Interviewer: The target is a thioesterase from Bacteroidota.

Target sequence: MEKVKIILPANSPDFECIIPVRVGDINYGGHVGNDSMVSFLHEARVQFLASMGYTEFDIEGIGLIQADLMVRYKNEAFLADNLSCKIFFTNFSSRSFDMLCQISTQRDGQIIIIAEAKTGLVCYDYKTKSIAHLPEKFKTRFSKN

Starting minibinder: MTAEEAAEIRREQAKAIDIEEVEELDPDGDEVIISEFTAAGYRFRIDAYIDGGDIVIRYRQLDIPEEFI

The predicted pose of the binder on its target:
């Protein structure tokens, strides 16, 4: 088995947002559920795309689908938390890229890392229902490079 | 897939995790298949393992060629 590491870039995140924990996010054990964390990651991605005038169905004429998602759960989150979501788009290829996300909160003046995630995103043409090439204009926005 | 199918997939992925099963993982063991399911006609697998003391959960769509993942 190959264990995949999530390594956050040293540079500033491409996007950051804050999502408050709501009562519906809490599982029976009294903390944010693993399923809710997946929903937070999706919401943060949608917010980032929207900040650029995009949707998951239209990034410069092509859409996206999630090929995989890996989440490393580091610490539990609770109702009092406001989750800071830092996003990096990286690892661009001809048809795909990754979204890296670090989710954290601040408790008593300390930053607590809740989870880290890697989402594999593949360009997809929803009209032809086929994998498509990454739009060059989209890739160029992330050439920190 | 359609936009509605994509939304259904997100809901089903969110529902597919059972935290109690994940908490019984062997720290030195291989990954364990937690769930395999179909949503909107597409196949998915959820795996879990322990790495460096952390629980890692992976959600994969099985119909996408591996070279794109």
């Amino acid at each position: 088995m190959e264990k995949v590491k999530i390594i956050l870039p040293a540079n500033s995140p491409d996007f950051e947002c804050i999502i408050p924990v709501r009562v519906g996010d809490i599982n029976y054990g009294g903390h944010v559920g693993n399923d809710s964390m997946v929903s937070f990651l999706h919401e943060a991605r949608v917010q980032f795309l929207a900040s650029m005038g995009y949707t998951e169905f239209d990034i410069e004429g092509i859409g996206l689908i999630q090929a995989d998602l890996m989440v490393r759960y580091k610490n539990e989150a609770f109702l009092a938390d406001n989750l800071s979501c830092k996003i990096f788009f990286t690892n661009f290829s001809s048809r795909s890229f990754d979204m890296l996300c670090q989710i954290s909160t601040q408790r008593d003046g300390q930053i607590i890392i809740i989870a880290e995630a890697k989402t594999g995103l593949v360009c997809y043409d929803y009209k032809t229902k086929s994998i498509a090439h990454l739009p060059e204009k989209f890739k160029t926005r992330f050439s920190k490079n | 897939m359609t936009a509605e199918e994509a939304a259904e997939i997100r809901r089903e992925q969110a529902k597919a995790i059972d935290i109690e099963e994940v908490e019984e993982l062997d720290p030195d063991g291989d990954e364990v298949i937690i769930s395999e399911f179909t949503a909107a006609g597409y196949r998915f697998r959820i795996d879990a393992y322990i790495d460096g003391g952390d629980i890692v959960i992976r959600y994969r769509q099985l119909d996408i060629p591996e070279e794109f993942i």

Designer: Every structure and effect here comes from a computed prediction, not a measurement.

Interviewer: The first step is V32→E, at a binder loop position with no steady target contact. Does it reduce affinity?

Designer: No, predicted affinity rises, making this the working design. Glutamate lies against the target's M1 and hydrogen-bonds to its backbone, so a longer, polar side chain may suit this chain end.

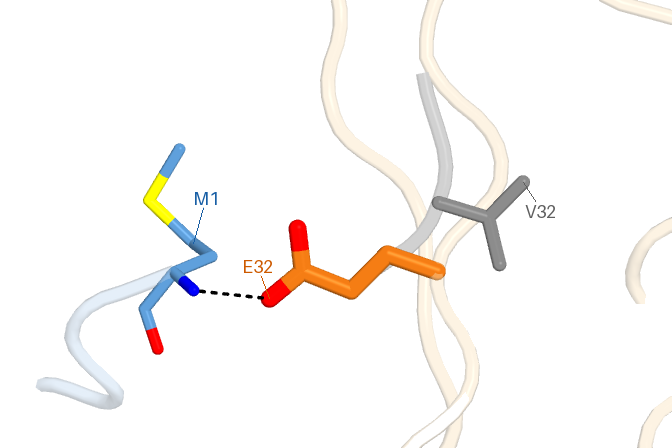
V32→E near the target's M1, with the old side chain gray, the new one orange and target residues blue. In every panel, a dashed line is a polar contact in that particular model; the discussion ignores those that don't recur across predictions.

Interviewer: The binder's I19, in the second helix, touches the target's N34. Would I19→L beat the working design?

Designer: Probably not; it is predicted to fall short. Leucine still touches N34, so the contacts don't explain the decline.

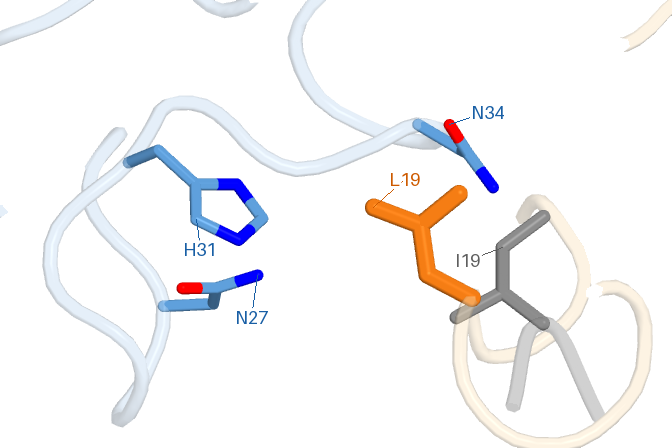
I19→L with the target's N27, H31 and N34.

Interviewer: On the binder's second strand, I50 grazes the target's K3 and D51 salt-bridges its R72, while loop residue I64 meets its I65 and A67. Is binding lost with I50→A/D51→P/I64→L?

Designer: Yes, modelled binding declines sharply. Leucine keeps those neighbours, but alanine touches nothing steadily and proline loses the salt bridge. Proline may also strain the strand, though no substitution is isolated.

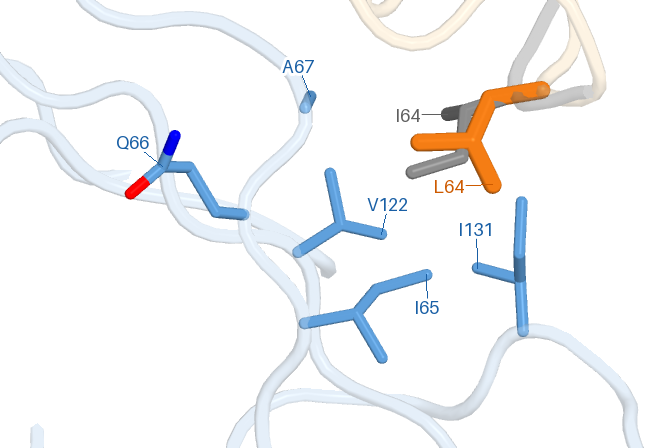
I64→L with the target's I65, A67 and V122.

Interviewer: The binder's E32 holds the target's M1. Does E32→Q reduce affinity?

Designer: No, predicted affinity seems steady, and E32 stays. Glutamine loses that contact, but other binder residues engage the target's M1, K3 and V4, perhaps compensating.

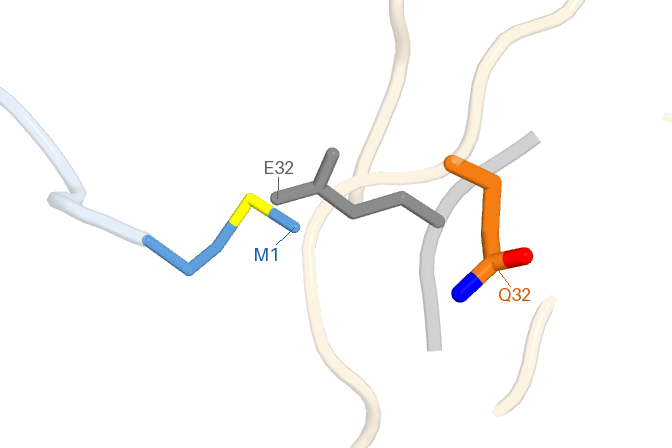
E32→Q beside the target's M1.

Interviewer: Q13, in the binder's first helix, brushes the target's V38. Would Q13→I beat the working design?

Designer: Probably not; they come out even in the prediction, so Q13 stays. Isoleucine rests against the target's D35, a charged partner that presumably offers a hydrocarbon little.

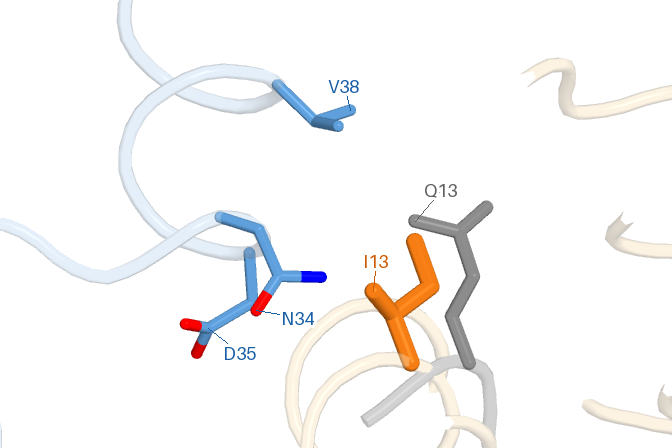
Q13→I with the target's N34, D35 and V38.

Interviewer: In that helix, A6 has no steady contact and A14 grazes the target's D35. R58, on the binder's third strand, salt-bridges the target's D68 and touches its M70. Is binding lost with A6→V/A14→K/R58→Y?

Designer: No, the prediction shows a gain, and all three carry forward. Valine reaches the target's H42, lysine salt-bridges D35, and tyrosine hydrogen-bonds to D68 while covering L69 and M70. Added packing and charge pairing could both contribute.

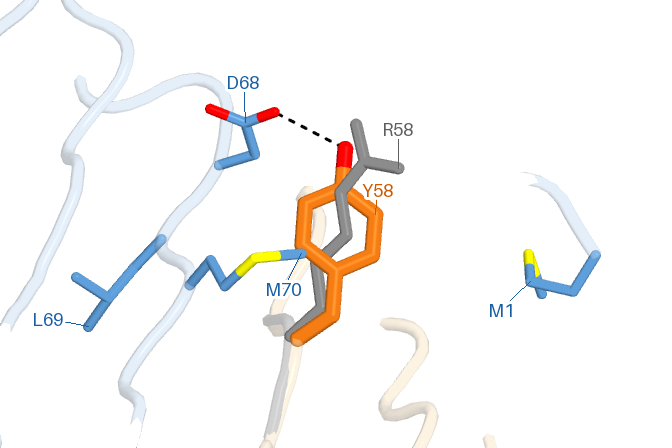
R58→Y with the target's D68, L69 and M70.

Interviewer: The binder's R10 hydrogen-bonds to the target's S39 and H42, I19 skims its N34, and Q61 pairs backbones with its A67. Does R10→K/I19→Q/Q61→F reduce affinity?

Designer: No, computed affinity holds level, and none is kept. Lysine retains the H42 bond, glutamine touches the target's D35, and phenylalanine still pairs with A67. Small gains and losses may cancel.

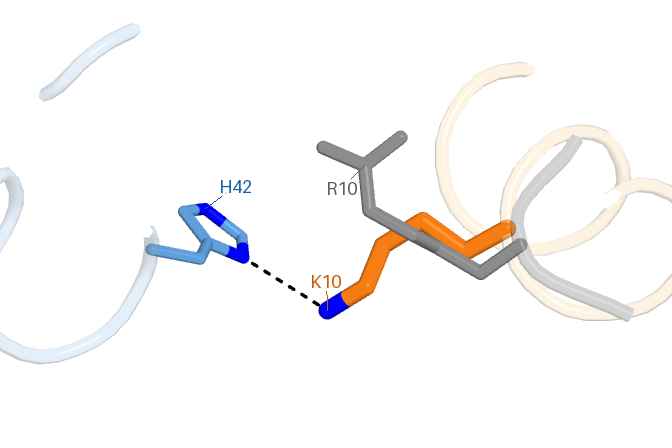
R10→K near the target's H42, with the old binder overlaid on the new pose.

Interviewer: The binder's A3, in the first helix, and S35, on the first strand, lack steady contacts. Its D47, on the second strand, touches the target's M1. Would A3→P/S35→K/D47→I beat the working design?

Designer: Most likely, yes, by the prediction, and this becomes the working design. Proline settles against the target's F57 and Y126, isoleucine meets its M1, and lysine makes no steady contact. Nonpolar side chains plausibly suit those aromatic rings and methionine, but the credit can't be divided.

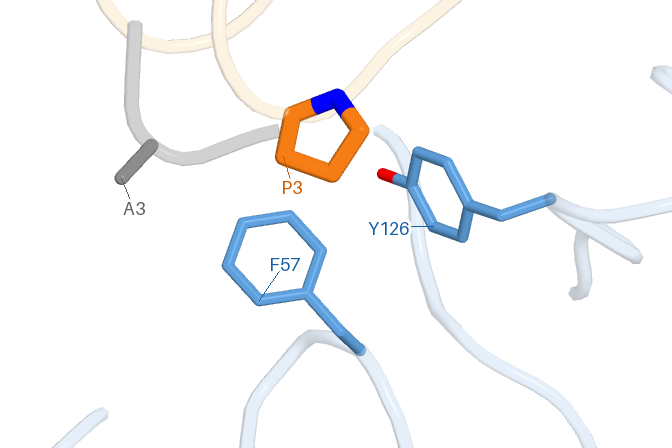
A3→P with the target's F57 and Y126, the old binder overlaid on the new pose.

Interviewer: Is binding lost with Q61→L, where the binder's third strand pairs with the target's A67?

Designer: No, modelled binding is preserved, and Q61 stays. Leucine adds contact with the target's I65 and A67. Glutamine, phenylalanine and leucine all keep the pairing, suggesting the backbone matters most here.

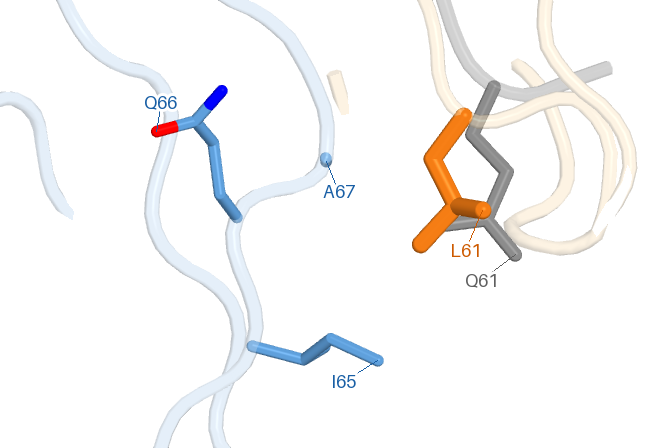
Q61→L with the target's I65, Q66 and A67.

Interviewer: The binder's R10 now bonds to the target's H42 and salt-bridges its E56. E32 holds the target's M1, and loop residue I69 touches its A67 and D68. Does R10→N/E32→S/I69→E reduce affinity?

Designer: Yes, predicted affinity decreases. Asparagine trades its partners for the target's D35, V38 and S39, serine loses M1, and glutamate puts negative charge beside D68. Any of these could be responsible.

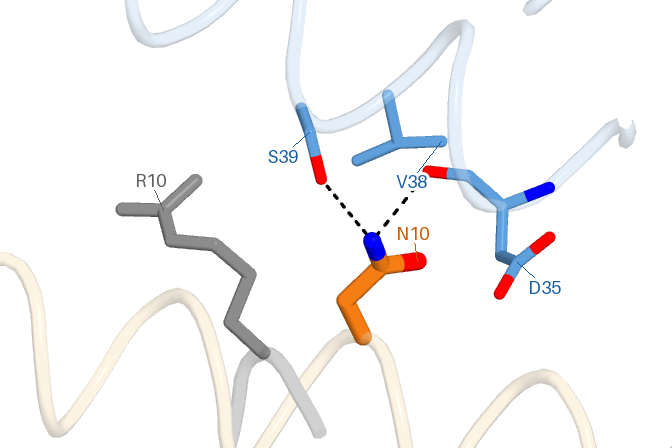
R10→N with the target's D35, V38 and S39, the old binder overlaid on the new pose.

Interviewer: The backbone of binder loop residue I17 hydrogen-bonds to the target's N34. Would I17→N beat the working design?

Designer: Probably not; the prediction has them even, so I17 stays. Asparagine bonds to the target's Y73 and N34 backbone, but the binder's D18 approaches the target's D35, and repulsion may offset the benefit.

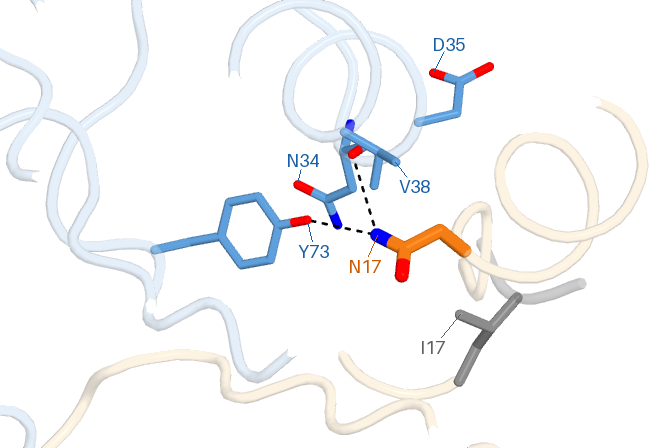
I17→N with the target's N34, V38 and Y73.

Interviewer: The binder's P3 meets the target's F57 and Y126, and R10 engages its H42 and E56. I57, on the third strand, pairs with the target's V71 and touches its Y73. Is binding lost with P3→A/R10→F/I57→R?

Designer: Yes, computed binding falls steeply. Alanine loses both rings, and phenylalanine only grazes the target's V38. Arginine keeps isoleucine's contacts and adds the target's N34, so the damage may lie in the helix, though that isn't isolated.

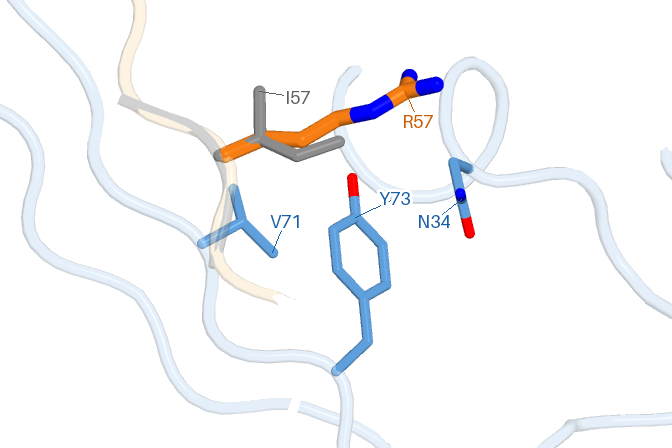
I57→R with the target's N34, V71 and Y73.

Interviewer: Does E32→R, at the binder position holding the target's M1, reduce affinity?

Designer: Yes, it is predicted to decrease. Arginine still bonds to that backbone but no longer lies against the residue, and the binder's own M1 leaves the target's I65 and Y124. Since neutral glutamine is tolerated, positive charge may be unwelcome near the target's amino terminus and K3.

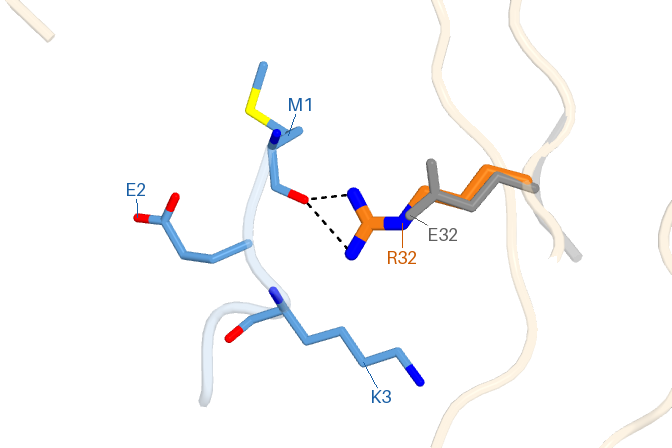
E32→R with the target's M1, E2 and K3.

Interviewer: The binder's K14 touches the target's D35, V38 and S39, D51 salt-bridges its K5 and R72, and I57 meets its V71 and Y73. Would K14→H/D51→E/I57→V beat the working design?

Designer: Probably not; it is predicted to fall far short. Histidine shifts from D35 toward the target's H42, glutamate keeps R72 but loses K5, and valine retains isoleucine's contacts. The binder's R10 also loses its H42 bond, so several disrupted polar interactions may add up.

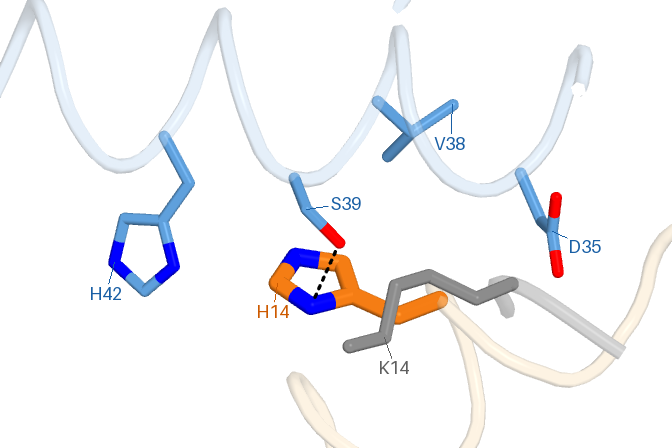
K14→H with the target's D35, V38, S39 and H42.

Interviewer: The binder's V6 now sits against the target's F57 and Y126, E32 against its M1, and I57 against its Y73. Is binding lost with V6→P/E32→W/I57→L?

Designer: Yes, modelled binding declines. Tryptophan touches the target's M1 and K3 without the hydrogen bond, while leucine keeps the strand pairing. Proline loses both rings and could distort the helix, one possible cause among several.

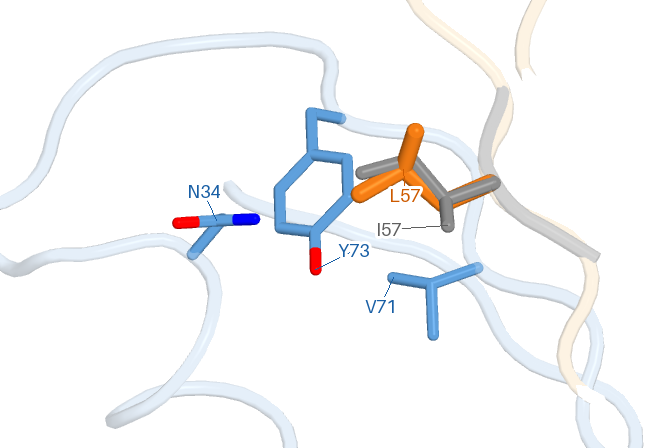
I57→L with the target's N34, V71 and Y73.

Interviewer: The binder's M1 contacts the target's I65 and Y124, R10 its H42 and E56, and E32 the target's own M1. Does M1→L/R10→I/E32→Q reduce affinity?

Designer: Yes, predicted affinity drops. Leucine and isoleucine only skim the target, and the binder's P3 leaves the target's F57 and Y126. Glutamine keeps its contacts and is neutral alone in the earlier step, which points tentatively to the other two.

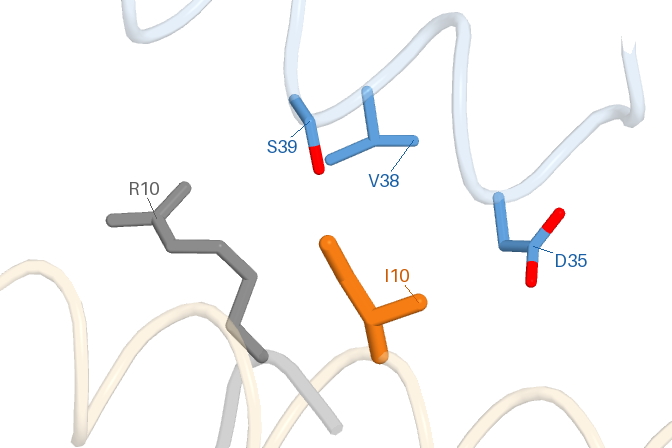
R10→I with the target's D35, V38 and S39, the old binder overlaid on the new pose.

Interviewer: Which design is best overall?

Designer: The one carrying A3→P/A6→V/A14→K/V32→E/S35→K/D47→I/R58→Y. It is predicted to bind far better than the start, with a confidently modelled interface.

Final sequence: MTPEEVAEIRREQKKAIDIEEVEELDPDGDEEIIKEFTAAGYRFRIIAYIDGGDIVIYYRQLDIPEEFI

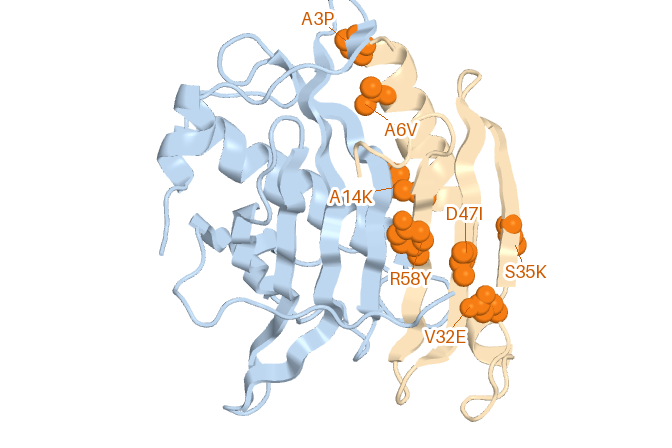
The final complex, target pale blue and binder pale orange, with side chains changed from the start as orange spheres.

Interviewer: What does this target want from a binder?

Designer: The predictions favor a strand pairing with the target's A67, L69, V71 and Y73, with binder Y58 covering the target's D68 to M70. Binder aspartates at 51 and 54 complement the target's K5, R72 and K74.

Along the first helix, they favor compact nonpolar residues at 3 and 6 against the target's F57 and Y126, a long basic residue at 10 toward its H42 and E56, and lysine at 14 near its D35. Around the target's M1, they favor binder I47 and glutamate or glutamine at 32. Binder positions 13, 17 and 61 look tolerant.

They disfavor leucine at binder position 19 and arginine at 32. Combined substitutions also caution, less certainly, against proline at 6 or 51, uncharged residues at 10, and an acid facing the target's D68.